# Reading a mixed greasy and charged groove: a three-helix minibinder against a DUF4325 domain

The difficulty with this site is that it asks for two kinds of chemistry at once. Its middle is greasy, built from proline, isoleucine, phenylalanine and leucine side chains, which favor close, water-excluding contact. Around that middle sit acidic and basic residues in close succession, so a charge that suits one spot can be wrong a few residues away. A binder has to fill the center and also get the sign of each charge right at the rim.

The target is a DUF4325 domain-containing protein from Leuconostoc, and the sequence shown may be only one domain of it. The binder is an 81-residue minibinder with three helices. All structures and binding outcomes here were computed; none was measured in a lab.

Target sequence: MIVYVHDIVEDSFSPIFGKLLWQEVEKNGNVVRESEITLDFYGIDGFTTLFFNAMFIEIKEKYAKEQALKIIDKIIIKNIGDNDVKTFYRSQRGIKSKIDPENV

Starting binder sequence: NSPSGYTREEILQAGAAILKLLQDTLEYGDLTDAQRDAIEEAIELTRKYLRAHGIYDVDLVDLSKVDKAEIAKYIDVLLAQ

Predicted complex (target, then binder):
């Protein structure tokens, strides 16, 4: 499935929009059954770790540990600037530590 | 067009609450150097965002309707990096 981030969120800072992004992903398809979940960032940049933390918390809170980790690993980021790539993976590292603290 | 139903005011109120909680974390938290750097970076970005939207003094912002427990979760992930 492909989700166009700029069609969903008003800005790249607010954790409110990070939460909204994942809620729209869940409306778009069945994330458990999907093989890949592509987030296309064309036309928007300057993301914060707070934005991505809010997105990842939606996953952590809805799914059990093993399923949450599988869903996170299906996320593909496209058309994203180098600094936003770093921010995304910093946030991903943080949420994985909260989900599975023994493997950090 | 905001399908979320959030107003600009609600978004900025959440940002102000984030800044205050980040500042409390920096002052009262028992932080590693890496955790401190992450918190300080988040403070600077949040302050810049708020100032760009006309908020210079977060103490004047009404936070009574902000879900502070939810915001704490976002910050807690910063500490786990």
């Amino acid at each position: 499935m492909i989700v166009y981030v700029h069609d969903i969120v008003e800005d790249s800072f607010s954790p409110i929009f990070g939460k909204l992004l994942w809620q729209e992903v869940e409306k778009n398809g069945n994330v458990v059954r999907e093989s890949e979940i592509t987030l296309d960032f064309y036309g928007i940049d300057g993301f914060t770790t707070l934005f991505f933390n809010a997105m990842f918390i939606e996953i952590k809170e809805k799914y059990a540990k093993e399923q949450a980790l599988k869903i996170i690993d299906k996320i593909i980021i496209k058309n994203i600037g180098d600094n936003d790539v770093k921010t995304f993976y910093r946030s991903q590292r943080g949420i994985k530590s909260k989900i599975d603290p023994e493997n950090v | 067009n905001s399908p979320s139903g959030y107003t600009r005011e609600e978004i900025l109120q959440a940002g102000a609450a984030i800044l205050k909680l980040l500042q409390d974390t920096l002052e009262y938290g028992d932080l590693t150097d890496a955790q401190r750097d992450a918190i300080e970076e988040a403070i600077e970005l949040t302050r810049k965002y708020l100032r760009a939207h006309g908020i210079y003094d977060v103490d004047l912002v009404d936070l009574s309707k902000v879900d502070k427990a939810e915001i704490a979760k976002y910050i807690d992930v910063l500490l786990a990096q």

In the starting model, the binder's third helix lay along the target's Asn53, Ala54 and Ile57, with binder Tyr74 and Val77 in the middle. Salt bridges flanked it: binder Lys73 to target Glu61, Glu70 to Lys19, and Asp76 to Lys98. The first helix covered target Pro15 and Phe17, and the second reached Phe13, Asp11 and Arg90. Each candidate below was built on the current lead, meaning the best design up to that point.

## The third helix against the target's central helix

The first candidate changed Ala80 to Lys. Binder Ala80, near the end of helix 3, packed against target Gly94 and Lys98, and its backbone hydrogen-bonded to Ser97. Predicted binding was much weaker than the starting design's, so the start remained the current lead. The model settled on no reliable pose, so any new contacts can't be read. A likely reason is that a second positive charge beside Lys98 is unfavorable.

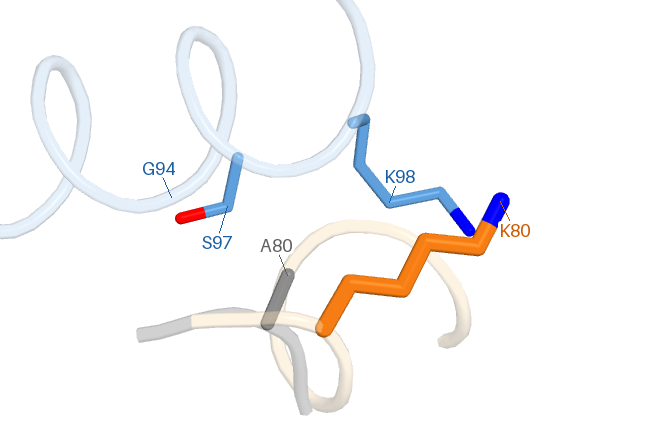
Ala80 to Lys laid onto the earlier design's pose, with the old side chain gray, the new one orange and target Gly94, Ser97 and Lys98 blue. Here and below, any dashes link polar atoms that lie close in one sampled model; the text goes by what most predictions agree on, which may be fewer bonds.

Next came Lys73 to Ile. Binder Lys73 packed on target Glu61 and formed a salt bridge with it. The variant's predicted affinity for the target decreased sharply, and the lead stayed put. Again there was no trustworthy pose to inspect. Isoleucine has no charge to offer Glu61, which probably accounts for at least part of the loss.

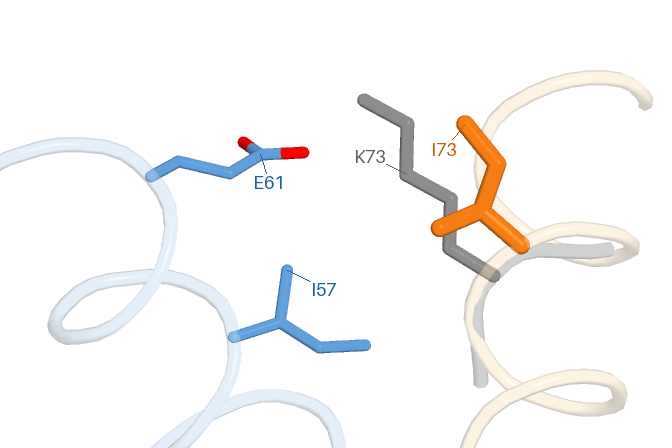
Lys73 to Ile laid onto the earlier design's pose, near target Ile57 and Glu61.

The following candidate carried Leu78 to Gln. In the lead, binder Leu78 only grazed target Thr49, Leu50 and Asn53. What this change did to predicted binding was reduce it, and by a lot, so it was dropped. The pose was too uncertain to give contacts. Swapping a greasy side chain for a polar one near Leu50 may be part of the reason, though such light contacts don't fully explain so large a drop.

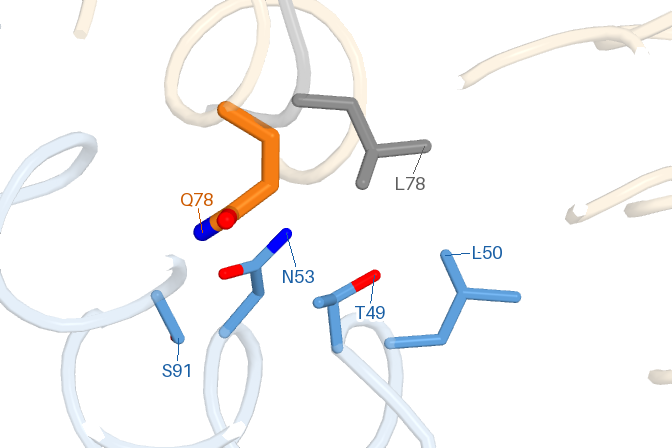
Leu78 to Gln laid onto the earlier design's pose, near target Thr49, Leu50, Asn53 and Ser91.

## A distant loop and the first helix

Asp57 to Asn was a change in a binder loop, at a residue with no steady contact with the target. With it, the binder was predicted to bind about as strongly as before, and the lead was kept. Asn57 made no steady contact either, which fits the flat result. Elsewhere, the hydrogen bond from binder Ser2 to target Glu10 disappeared from the model, with no visible cost.

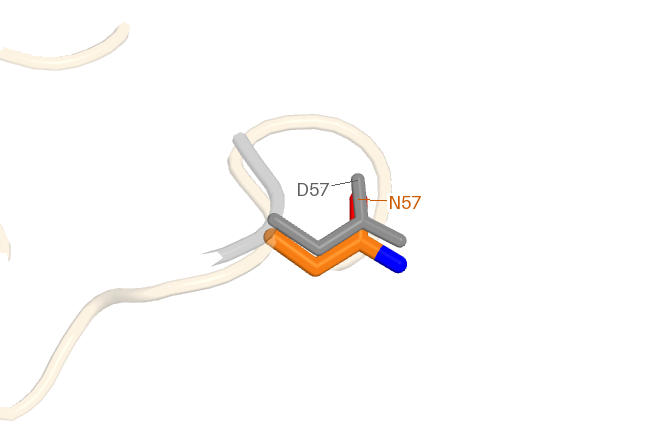
Asp57 to Asn, with no target residue close enough to be drawn.

Then Ala14 was changed to His. Binder Ala14 sits on helix 1 and only brushed target Ile16. Predicted binding improved relative to the current lead, and this candidate became the new lead. His14 now packed on both Pro15 and Ile16, and a larger, aromatic side chain plausibly covers that greasy surface better than alanine's methyl group. The Asp76 to Lys98 salt bridge was missing from this model, so the gain came despite that loss.

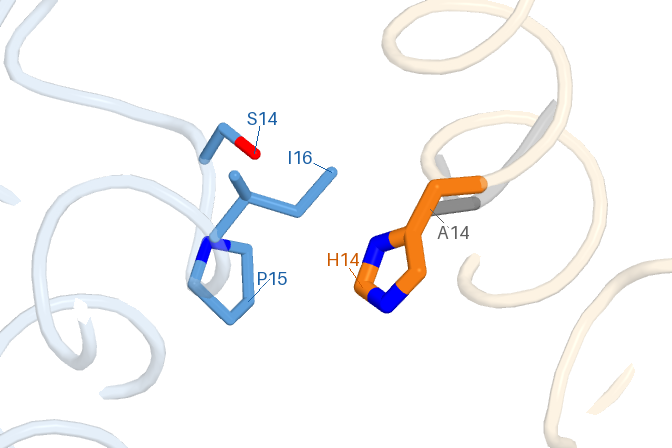
Ala14 to His, near target Ser14, Pro15 and Ile16.

## The charged rim and the second helix

With His14 in place, position 73 was changed again, this time Lys73 to His. Binder Lys73 still held its salt bridge with target Glu61. The variant's predicted affinity decreased greatly, and the lead was unchanged. No dependable pose emerged. Histidine is mostly neutral near physiological pH, so it would be expected to answer Glu61 less well than lysine, in line with the isoleucine result.

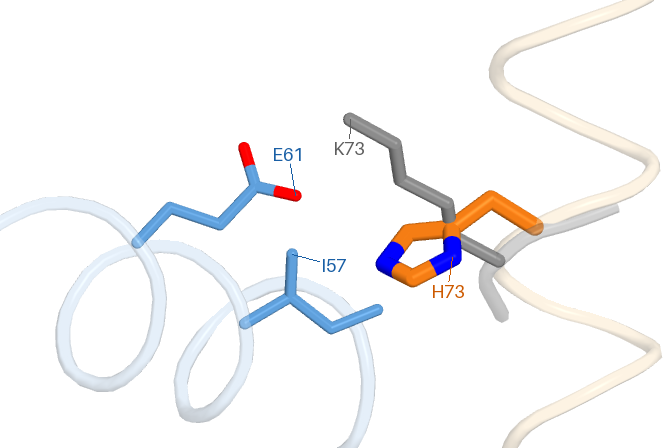
Lys73 to His, near target Ile57 and Glu61.

Thr46 to Leu followed. Binder Thr46, on helix 2, packed on target Phe13. The effect on predicted binding was a large reduction, and the change was not carried forward. The model gave no firm pose. Leucine is greasier, which might have been expected to suit a phenylalanine, but it is also bulkier; a poor fit is possible, though the contacts can't confirm it.

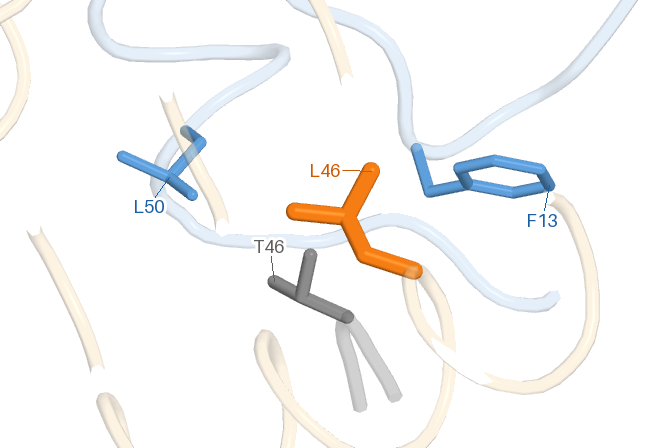
Thr46 to Leu, near target Phe13 and Leu50.

The next change was Gln81 to Arg, at the binder's last residue, which packed on target Arg90. This version was predicted to bind more weakly, so the lead held. Arg81 left Arg90 and made only slight contact with Arg93 and Ser97. Like charges probably disfavor an arginine here. The Asp76 to Lys98 salt bridge returned and Leu78 packed on Leu50, but neither made up the difference.

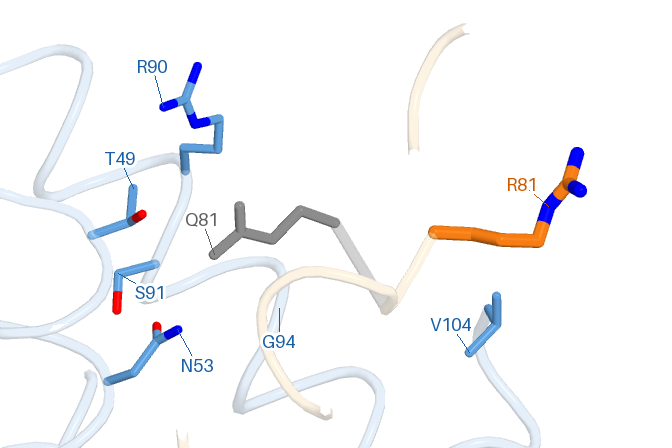
Gln81 to Arg, near target Thr49, Asn53, Arg90, Ser91, Gly94 and Val104.

In another candidate, Glu70 became Asp. Binder Glu70 formed a salt bridge with target Lys19, although it also sat near the like-charged Glu58. Predicted binding weakened relative to the lead, which stayed in place. Asp70 had no steady contact with the target. It keeps the negative charge on a shorter side chain, so lost reach is the likely problem. Binder Lys73 gained packing on Ile57, without rescuing the design.

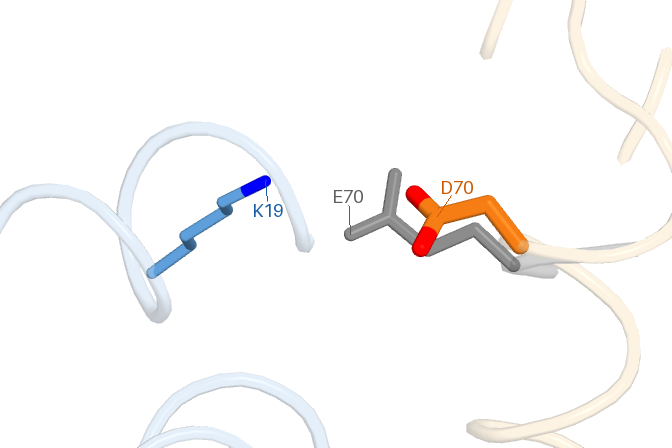
Glu70 to Asp, near target Lys19.

One candidate combined four changes: Tyr6 to Phe, Tyr49 to Gln, Glu70 to Met and Ala80 to Asn. In the lead, binder Tyr6 packed on target Ile16; Tyr49 packed on Asp11 and Phe13 and hydrogen-bonded to Asp11; Glu70 paired with Lys19; and Ala80 packed on Gly94 and Lys98. The combination's predicted affinity decreased by a wide margin, and the lead survived. With no reliable pose, the blame can't be divided among the four. Losing the aromatic ring at 49 and the charge at 70 are both plausible contributors.

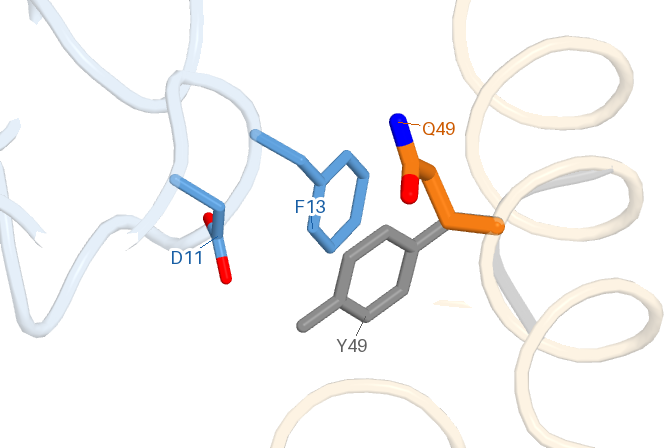
Tyr49 to Gln laid onto the earlier design's pose, near target Asp11 and Phe13.

## The second helix beside Leu50

Here Ala42 was changed to Gln. Binder Ala42, on helix 2, barely reached target Leu50. The effect on predicted binding was a large improvement, making this the new lead. Gln42 packed on Leu50, as its longer side chain would allow. Binder Lys73 also regained packing on Glu61, and the Ala80 backbone its hydrogen bond to Ser97. One added side-chain contact seems too little to explain the whole gain.

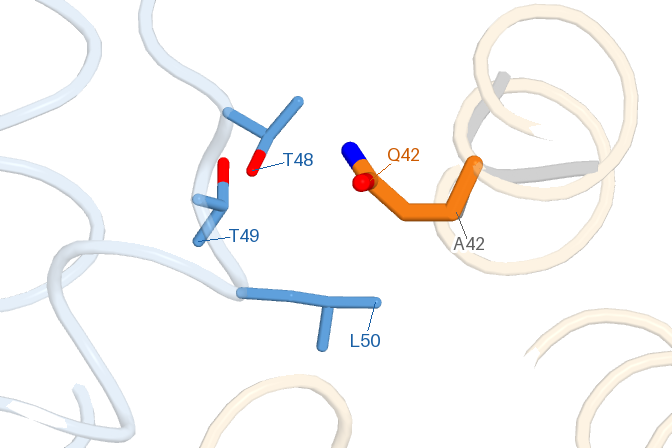
Ala42 to Gln, near target Thr48, Thr49 and Leu50.

Glu40 to Arg, also on helix 2, altered a binder residue with no steady target contact. The binder was predicted to bind as strongly as before, and the lead did not change. Arg40 made no steady contact either, so even a full reversal of charge seems to matter little at this spot.

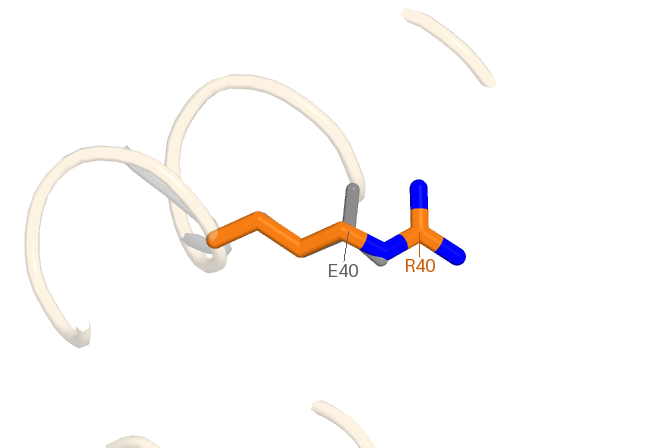
Glu40 to Arg, with no target residue close enough to be drawn.

## The first helix revisited

A second group of four joined Pro3 to Lys, Gly15 to Ala, Ile18 to Gln and Leu60 to Lys. Of these binder residues, Ile18 packed on target Pro15, Gly15 grazed Phe13, and Pro3 and Leu60 had no steady contact. Predicted binding improved over the lead, and all four changes were carried forward. Gln18 packed on both Pro15 and Leu50, Lys3 lightly touched Asp7, and unchanged Leu22 now packed on Leu50. Ala15 still only grazed Phe13, and Lys60 touched nothing. The broader cover over Leu50 may have helped, but no single change can be credited.

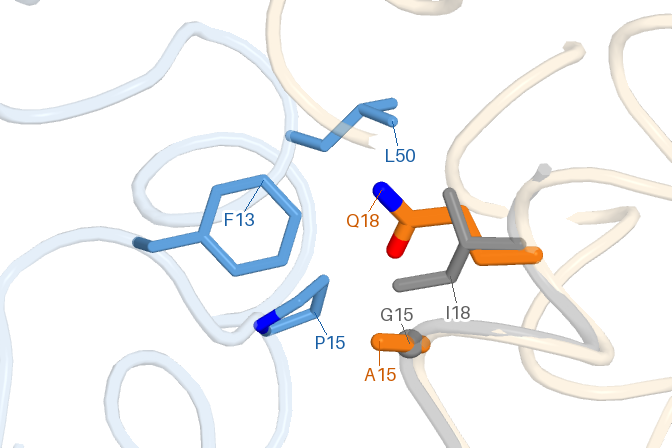
Ile18 to Gln and Gly15 to Ala, near target Phe13, Pro15 and Leu50.

## The outer edge and the end of helix 3

Ala38 to Gly affected a helix 2 residue of the binder that just touched target Arg90. The variant's predicted affinity was maintained, and the lead stayed. Gly38 lost even that slight contact, which evidently contributed little in the model.

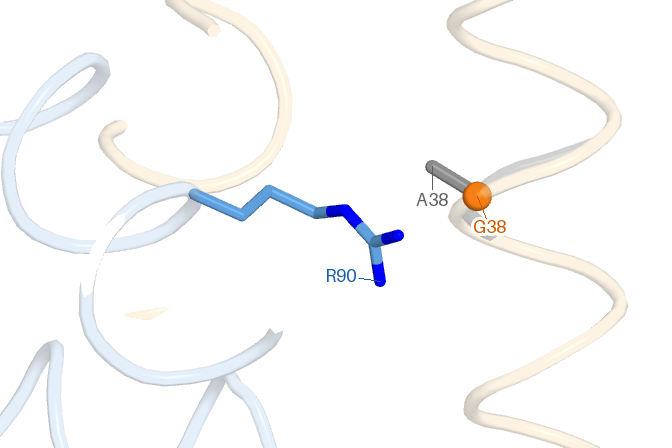
Ala38 to Gly, near target Arg90.

Lys65 to Gly changed a loop residue of the binder with no steady target contact. It did essentially nothing to predicted binding, so the lead was retained. Gly65 was equally remote from the target. Binder Ile11 picked up packing on Ile16, with no visible benefit.

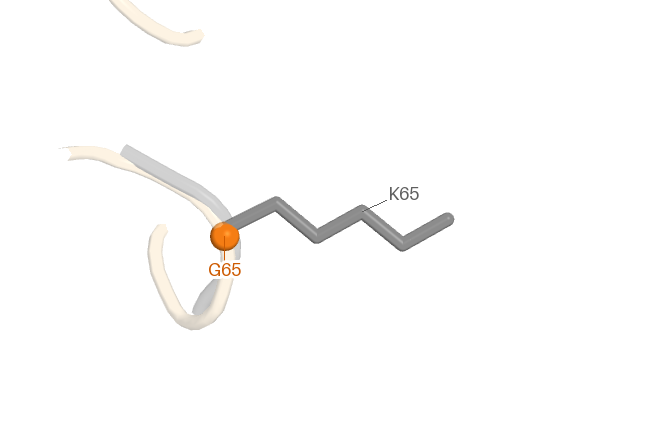
Lys65 to Gly, with no target residue close enough to be drawn.

Position 80 then came up once more, as Ala80 to Leu. Binder Ala80 packed on target Lys98, and its backbone hydrogen-bonded to Ser97. The variant was predicted to bind about as strongly as the lead, which was kept. Leu80 packed on Ser97 and Lys98, but the backbone hydrogen bond was gone. The two may roughly cancel. Unlike lysine, leucine adds no charge beside Lys98.

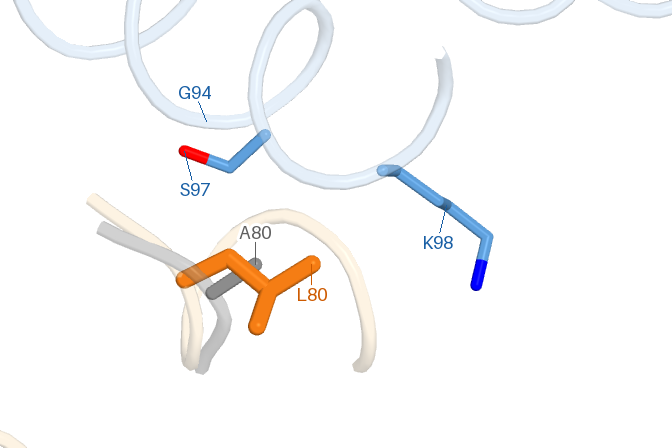
Ala80 to Leu, near target Gly94, Ser97 and Lys98.

## The whole interface

The best design overall was the one carrying His14 and Gln42 together with Lys3, Ala15, Gln18 and Lys60. Its predicted binding was far better than the starting design's, and its modelled interface was confident.

Final binder sequence: NSKSGYTREEILQHAAAQLKLLQDTLEYGDLTDAQRDAIEEQIELTRKYLRAHGIYDVDKVDLSKVDKAEIAKYIDVLLAQ

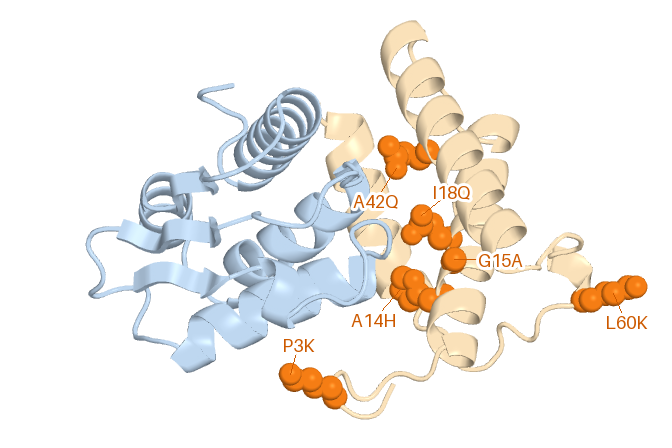
The whole final complex, with the target pale blue, the binder pale orange and the side chains that differ from the start shown as orange spheres.

## What this target wants from a binder

The predictions favor a third helix that keeps lysine at 73, facing target Glu61, since both isoleucine and histidine did much worse there. They favor glutamate over the shorter aspartate at 70, to reach Lys19. Leucine at 78 looks worth keeping beside Leu50. Tyr74 and Val77 fill the center of the modelled interface, but neither was varied.

At 80, a small or greasy uncharged residue was tolerated, while lysine fared badly. Along with the weaker result for arginine at 81, this argues against adding positive charge near target Arg90 and Lys98.

On the first two helices, the predictions favor side chains long or broad enough to cover Pro15, Ile16 and Leu50: histidine at 14 and glutamine at 42. Glutamine at 18 may belong with them, but was tested only in a group. Threonine at 46 was much preferred to leucine against Phe13. Tyr49 makes sensible contacts with Asp11 and Phe13, yet its replacement was tried only alongside three others. Positions 38, 40, 57 and 65 made little or no contact, and the single changes tried there had little predicted effect.